# Tuning a minibinder against a Nitrososphaera stress protein

The target is a putative universal stress protein from Nitrososphaera, possibly a single domain of it. The site covers its last strand and the neighbouring helices and loops.

Target sequence: MKFTKILVCVDGSESSAKAADYAIEIAKNHGAQMIALNVVVSQLGYAYSSGAFGLVTPSTINDLLAKAKQEARKWFDEIERKAAEQGVKVKTEIVASPTSVVPAIVDYAEKNKVDLIVTGTKGRSGFTKLLLGSVASGVVTYATCPVMVVK

Starting binder, 63 residues: PEYIELYSKVEIDGRRRTLVFVFDPEDGSLKAYIRDSDDDEEEVDASDYDFEALNDFLAVVRR

The predicted pose of the binder on its target:
Amino acid sequence: MKFTKILVCVDGSESSAKAADYAIEIAKNHGAQMIALNVVVSQLGYAYSSGAFGLVTPSTINDLLAKAKQEARKWFDEIERKAAEQGVKVKTEIVASPTSVVPAIVDYAEKNKVDLIVTGTKGRSGFTKLLLGSVASGVVTYATCPVMVVK
Amino acid sequence: PEYIELYSKVEIDGRRRTLVFVFDPEDGSLKAYIRDSDDDEEEVDASDYDFEALNDFLAVVRR
């Protein structure tokens, strides 16, 4: 089997950076496209989803995404640099979600025909085979493609 | 030590189950489990599951 489109979930943590390193290696071995996705969950998104009266506009969402992009620039630049050194094409994406991270990741992966999701999480101290973080656990539960977890 | 895990959905006896491969990079060991929940897992023989995805996974994690 060949992976053709690999999604890595990034949030600026060292765990997600390590996951991105593994995603780059897999993409190199398969000649695959790689997508680095950050999901932003916002109080504005929450207010919108809760039916707060008409206060969320397209310009408000654009401001949210611009701020998220500014904060993510360092992580995305590093991933793009490492990917370019390995000859891997990377698309960086930010998605704003009014609800939560897991549905946004799973929906994105399905709509874009991602065939491997790579995510990082840390196990609890002293428990190397134990608990996934809530995002990784949810992605494992609901994703329709294989999921690699880098602990 | 940190582990690398590969989760995949498989069908066993008409029921959708979760297959997990767990790789320990410190000693190179690979174990496999059918895991329905944190409290409900059964170790299985990794050689009983011949996925190309597993081979691709191993090629990356064993470097």

All structures and binding effects here are model predictions, not experimental findings.

Initially, the binder's first strand pairs with target Val147, Val149 and Lys151, while its helix rests against the target's N-terminal region. Each candidate mutates the running best.

## 1. Binder position 38

Glutamate in place of Asp38 leaves predicted binding about level. This loop residue only grazes target Leu131, and the longer acid finds no steady partner, so little seems to be at stake.

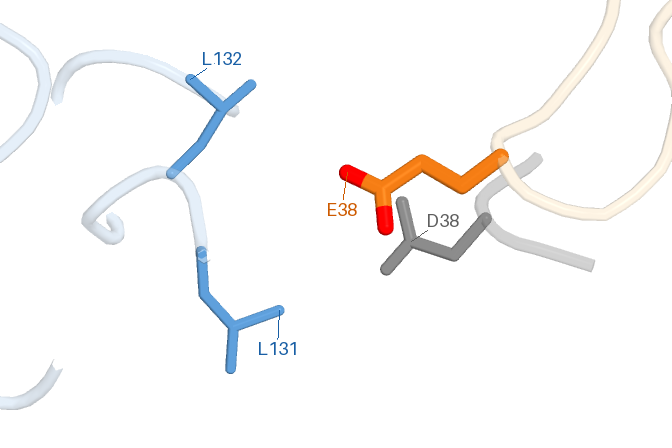
Glutamate in place of Asp38 near target Leu131 and Leu132, with the old side chain gray, the new one orange and target residues blue. Only one of the repeated predictions is pictured each time, with dashes for its possible hydrogen bonds; the text goes by what most predictions agree on, which may be fewer bonds.

## 2. Binder position 3

For phenylalanine in place of Tyr3, predicted binding stays put. Both residues make the first strand's backbone hydrogen bond to target Lys151, suggesting that the hydroxyl is dispensable.

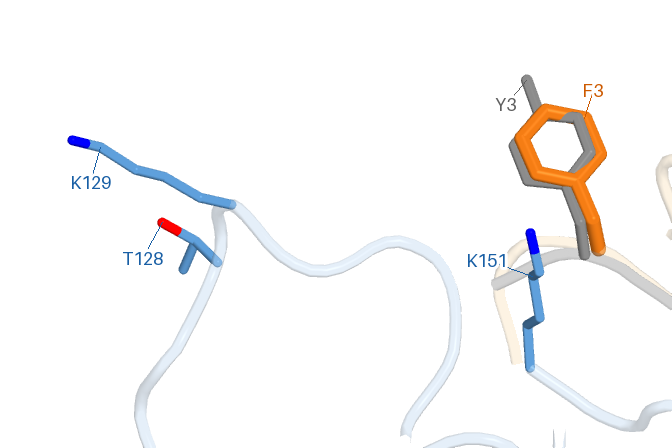
Phenylalanine in place of Tyr3, beside target Thr128, Lys129 and Lys151.

## 3. Binder positions 5 and 7

With arginine in place of Glu5 and glutamine in place of Tyr7, the target is predicted to be engaged less well. In the running best, Glu5 forms a salt bridge with target Lys151, and Tyr7 covers target Val140 and Val149. The mutant cannot be placed reliably, so charge reversal and loss of the ring are only suspects.

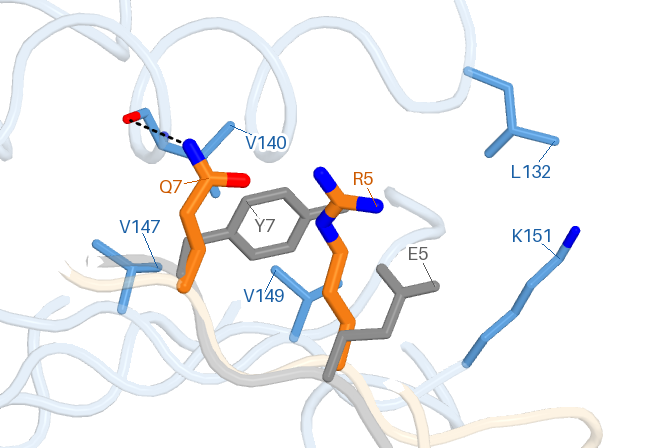
Arginine in place of Glu5 and glutamine in place of Tyr7, near target Val140, Val149 and Lys151.

## 4. Binder positions 5, 33 and 63

Arginine in place of Glu5, glutamine in place of Tyr33 and tyrosine in place of Arg63 send predicted binding downward. Arg5 keeps the backbone bond to target Val149 but loses the Lys151 salt bridge, and Tyr63 loses the one to target Glu25. Position 33 has no steady contact either way. The pose shifts and binder Glu2 takes over Lys151, apparently without making up the loss.

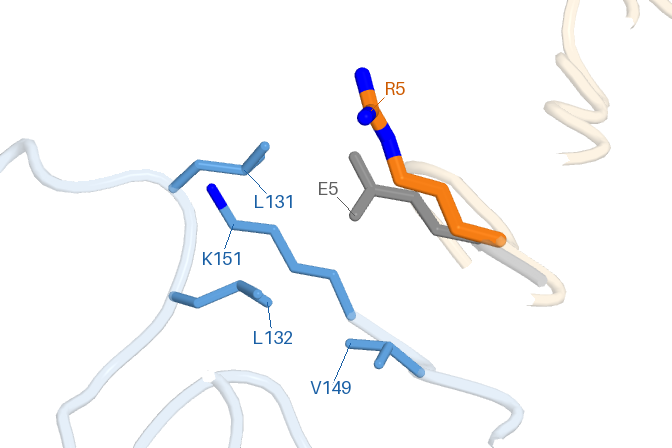
Arginine in place of Glu5, near target Val149 and Lys151.

## 5. Binder positions 4 and 7

For valine in place of Ile4 and phenylalanine in place of Tyr7, predicted binding goes down. Val4 still meets target Tyr22 and Met148, and Phe7 still meets Val140 and Val149, but binder Lys9 loses its hydrogen bond to the Val140 backbone. Smaller side chains may fit less snugly, though neither mutation is tested alone.

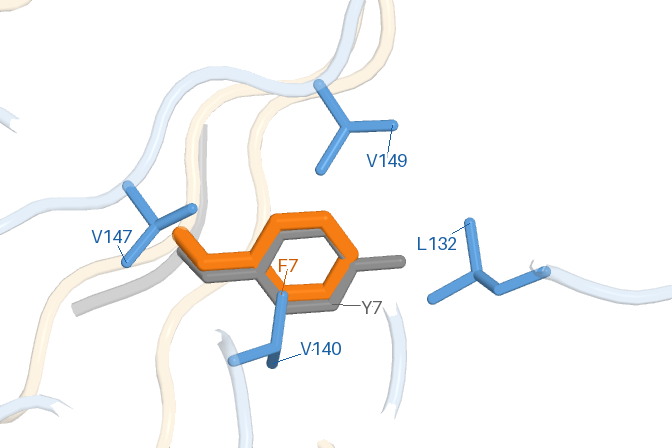
Phenylalanine in place of Tyr7, among target Leu132, Val140, Val147 and Val149.

## 6. Binder position 31

With glutamate in place of Lys31, the target is predicted to be engaged better, and this becomes the running best. The third-strand lysine has no steady partner, whereas glutamate lies against target Lys129 and forms a salt bridge. Complementary charge plausibly helps settle that target loop: binder Glu5 now bonds to the Leu130 backbone, and Tyr7 reaches Leu132.

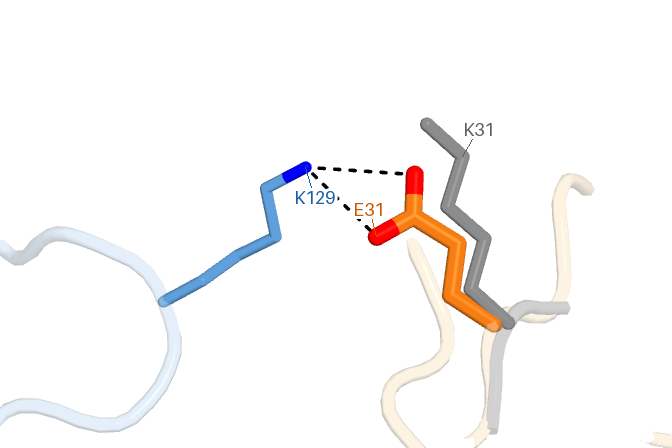
Glutamate in place of Lys31, beside target Lys129.

## 7. Binder position 16

Asparagine in place of Arg16 moves predicted binding in neither direction. Neither side chain holds a target contact from this second-strand position, which probably explains the tolerance.

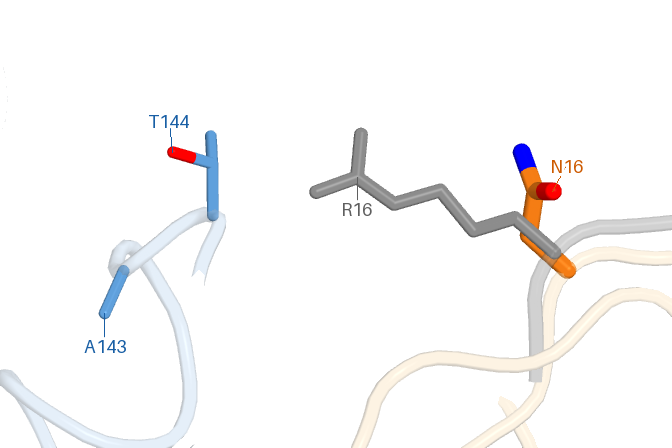
Asparagine in place of Arg16, near target Ala143 and Thr144.

## 8. Binder positions 5 and 52

For arginine in place of Glu5 and asparagine in place of Glu52, predicted binding drops. Arg5 bonds to the target's Lys129 backbone and leans on Leu130, but gives up the Lys151 salt bridge. Binder Tyr7 also loses Leu132, while helix position 52 is marginal in both forms. Every Arg5 candidate so far fares worse, implicating the charge reversal without isolating it.

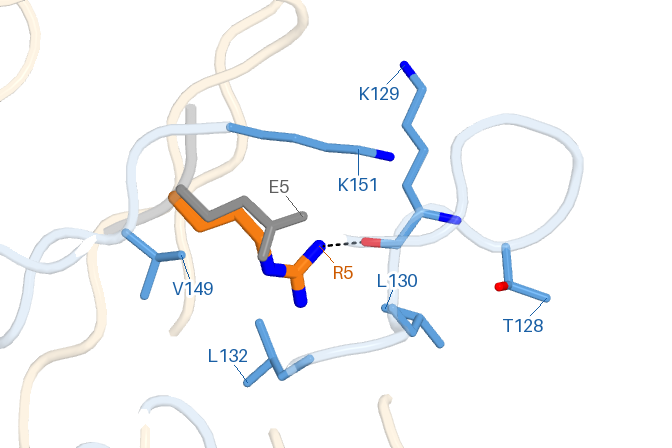
Arginine in place of Glu5, near target Lys129, Leu130 and Lys151.

## 9. Binder positions 2, 5 and 31

With valine in place of Glu2, threonine in place of Glu5 and arginine in place of Glu31, predicted engagement is far worse. The original acids pair with target Lys18, Lys151 and Lys129, respectively. No trustworthy pose emerges, but removing these acids and adding a positive charge likely suits the lysine-rich surface poorly.

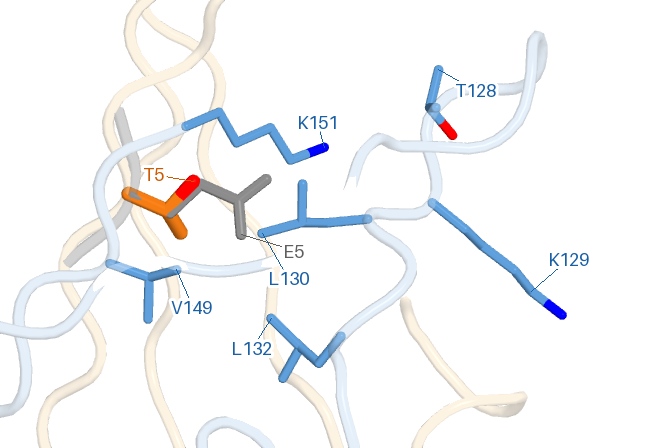
Threonine in place of Glu5, near target Leu130, Val149 and Lys151.

## 10. Binder positions 3 and 5

Glutamate in place of Tyr3 and phenylalanine in place of Glu5 push predicted binding sharply downward. Tyr3 rests on target Thr128 and Lys129 and pairs with the Lys151 backbone, whereas Glu3 only brushes Lys151. Phe5 still touches that lysine but cannot form a salt bridge. An acid two positions along seems no substitute for Glu5.

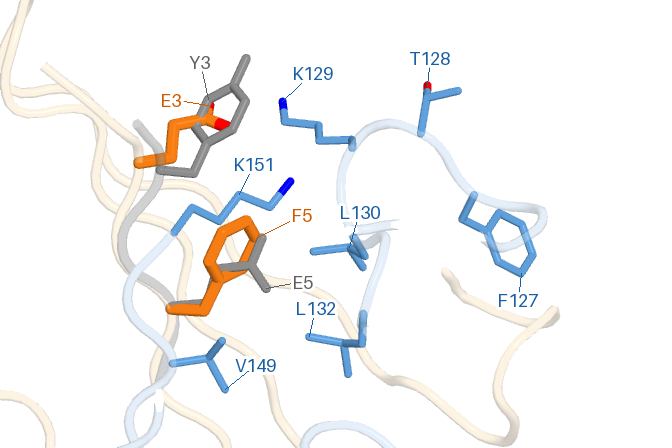
Glutamate in place of Tyr3 and phenylalanine in place of Glu5, near target Lys129 and Lys151.

## 11. Binder positions 20 and 21

For isoleucine in place of Val20 and leucine in place of Phe21, predicted binding rises sharply, giving a new running best. These second-strand residues' own contacts do not explain it: position 20 loosens against target Leu130, and position 21 has no steady contact before or after.

Repacking within the binder may seat the first strand better. Binder Ile4 gains target Val150, Leu6 gains Pro146, and Glu2 trades its Lys18 salt bridge for backbone pairing with Lys151.

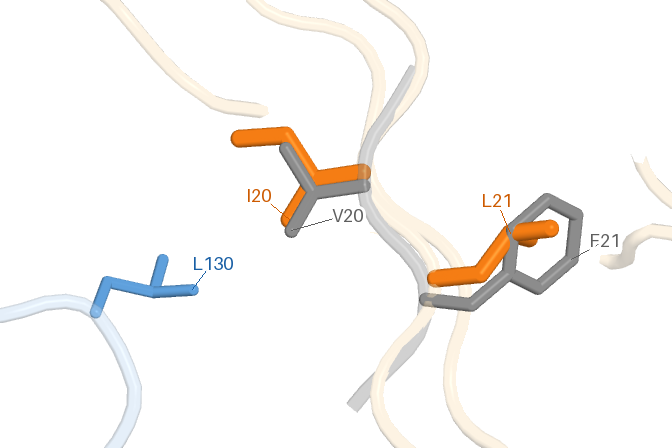
Isoleucine in place of Val20 and leucine in place of Phe21, near target Leu130.

## 12. Binder positions 3 and 33

With lysine in place of Tyr3 and arginine in place of Tyr33, the target is predicted to be engaged far less well. Lys3 keeps its backbone bond, but the tyrosines' packing against target Lys129 and Leu130 disappears. Binder Leu6 also leaves Pro146. Lost hydrophobic surface and added positive charge near target lysines could both contribute.

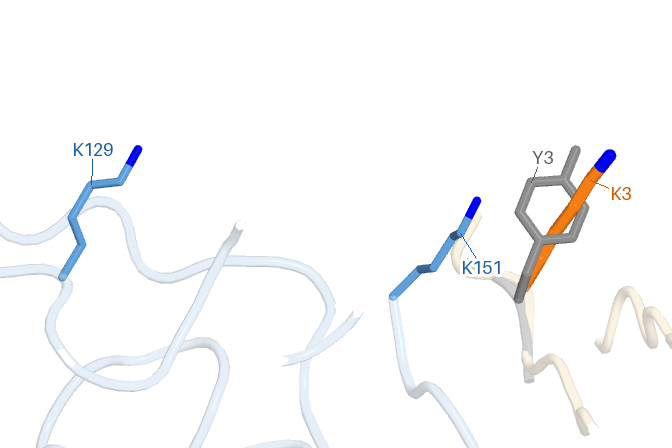
Lysine in place of Tyr3, beside target Lys129 and Lys151.

## 13. Binder positions 53, 56 and 63

Valine in place of Ala53, alanine in place of Asp56 and glutamine in place of Arg63 move predicted binding upward, and all carry forward into the running best. On the helix, Val53 reaches target Met1 and Pro146, where alanine has no steady contact. Ala56 loses a hydrogen bond to Met1 but stays against Met1 and Phe3. Gln63 gives up the salt bridge to target Glu25. A better match to the nonpolar patch may outweigh these losses, though the credit cannot be divided.

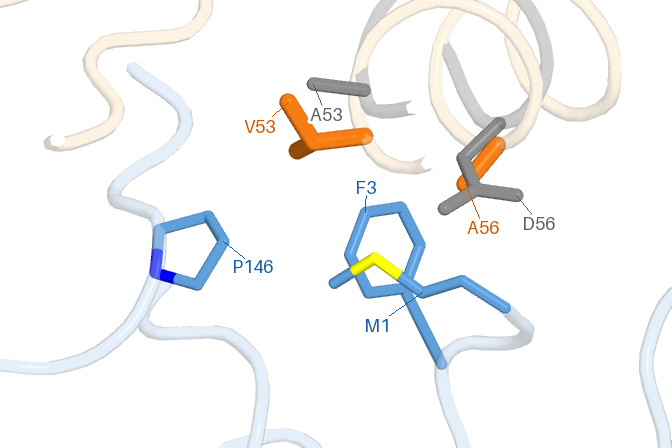
Valine in place of Ala53 and alanine in place of Asp56, by target Met1, Phe3 and Pro146.

## 14. Binder position 25

For valine in place of Pro25, predicted binding holds steady. This loop position sits away from the target. Binder Gln63 picks up a hydrogen bond to target Asn29, with no evident benefit.

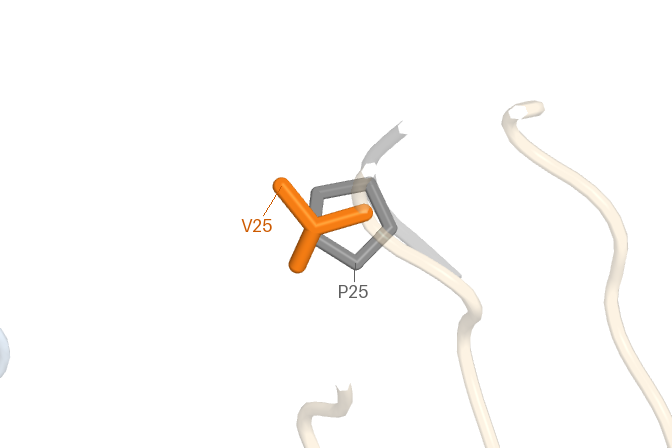
Valine in place of Pro25, with no target residue close enough to draw.

## 15. Binder positions 8 and 61

With asparagine in place of Ser8 and leucine in place of Val61, predicted engagement is much poorer. Ser8 sits against target Pro146, which Asn8 only skims, and helix position 61 loses its faint contact with target Tyr22. The first strand's Val150 contact, Leu6's hold on Pro146 and Glu2's backbone pairing all vanish, suggesting that either larger side chain might unseat the strand.

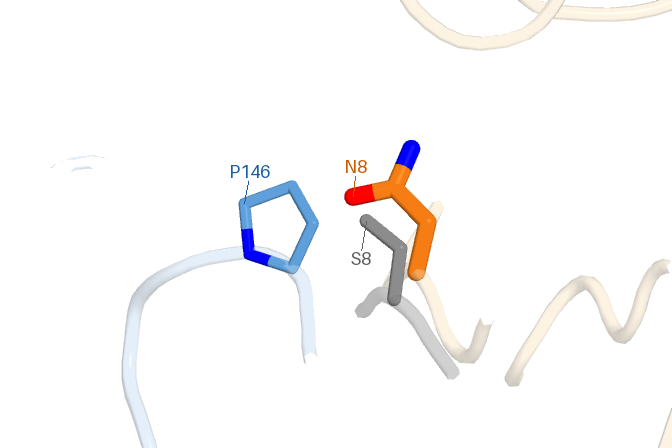
Asparagine in place of Ser8, beside target Pro146.

## 16. Binder positions 3, 30 and 57

Leucine in place of Tyr3, valine in place of Leu30 and isoleucine in place of Phe57 leave predicted binding about unchanged. Leu3 retains target Lys129, position 30 stays out of the interface, and Ile57 exchanges target Met148 for Phe3 and Leu116. The first strand sheds the same contacts as in candidate 15 while Glu2 regains Lys18, so those losses alone cannot explain that earlier drop.

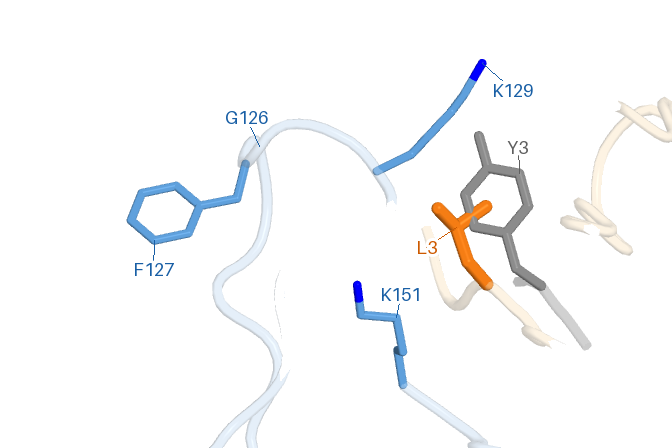
Leucine in place of Tyr3, near target Phe127, Lys129 and Lys151.

## 17. Binder positions 3, 15 and 45

For leucine in place of Tyr3, glutamate in place of Arg15 and glutamate in place of Asp45, predicted binding stays put. Leu3 preserves the packing on target Lys129 and the backbone bond to Lys151, so an aromatic ring seems optional. The other positions have no steady target contact.

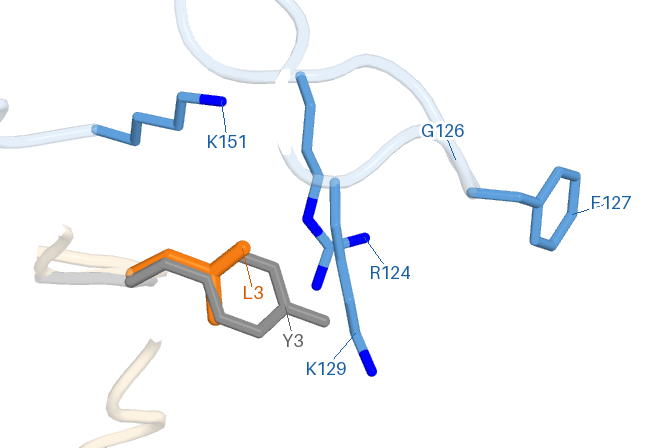
Leucine in place of Tyr3, beside target Lys129 and Lys151.

## What this target wants from a binder

The overall best is candidate 13, which also carries the mutations from candidates 6 and 11. It has a confidently modelled interface and is predicted to bind far better than the starting design.

Final sequence: PEYIELYSKVEIDGRRRTLILVFDPEDGSLEAYIRDSDDDEEEVDASDYDFEVLNAFLAVVRQ

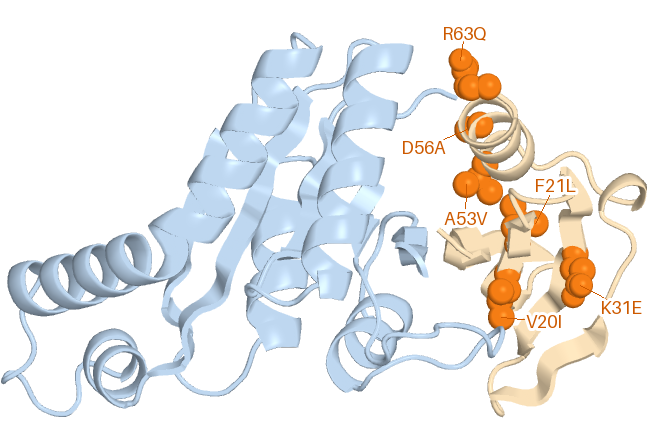
The final complex, with the target pale blue, the binder pale orange and side chains that differ from the start as orange spheres.

The predictions favor a binder strand paired with the target's last strand. Binder Ile4, Leu6 and Tyr7 cover its hydrophobic surroundings, small Ser8 sits against target Pro146, and Lys9 bonds to the backbone at target Val140, Thr141 and Ala143. Binder position 3 accepts tyrosine, phenylalanine or leucine.

They also favor acids at binder positions 5 and 31, facing target Lys151 and Lys129, with Ile20 and Leu21 together in the second strand. Along the helix, nonpolar Val53, Ala56, Phe57 and Val60 suit the patch formed by target Met1, Phe3, Ile26, Pro146 and Met148.

On evidence from combined mutations, the predictions argue against replacing Glu5, putting a charge at position 3, trimming positions 4 and 7 together, or enlarging positions 8 and 61 together. Above all, they favor acids aimed at the target's lysines, with close hydrophobic packing around the paired strand.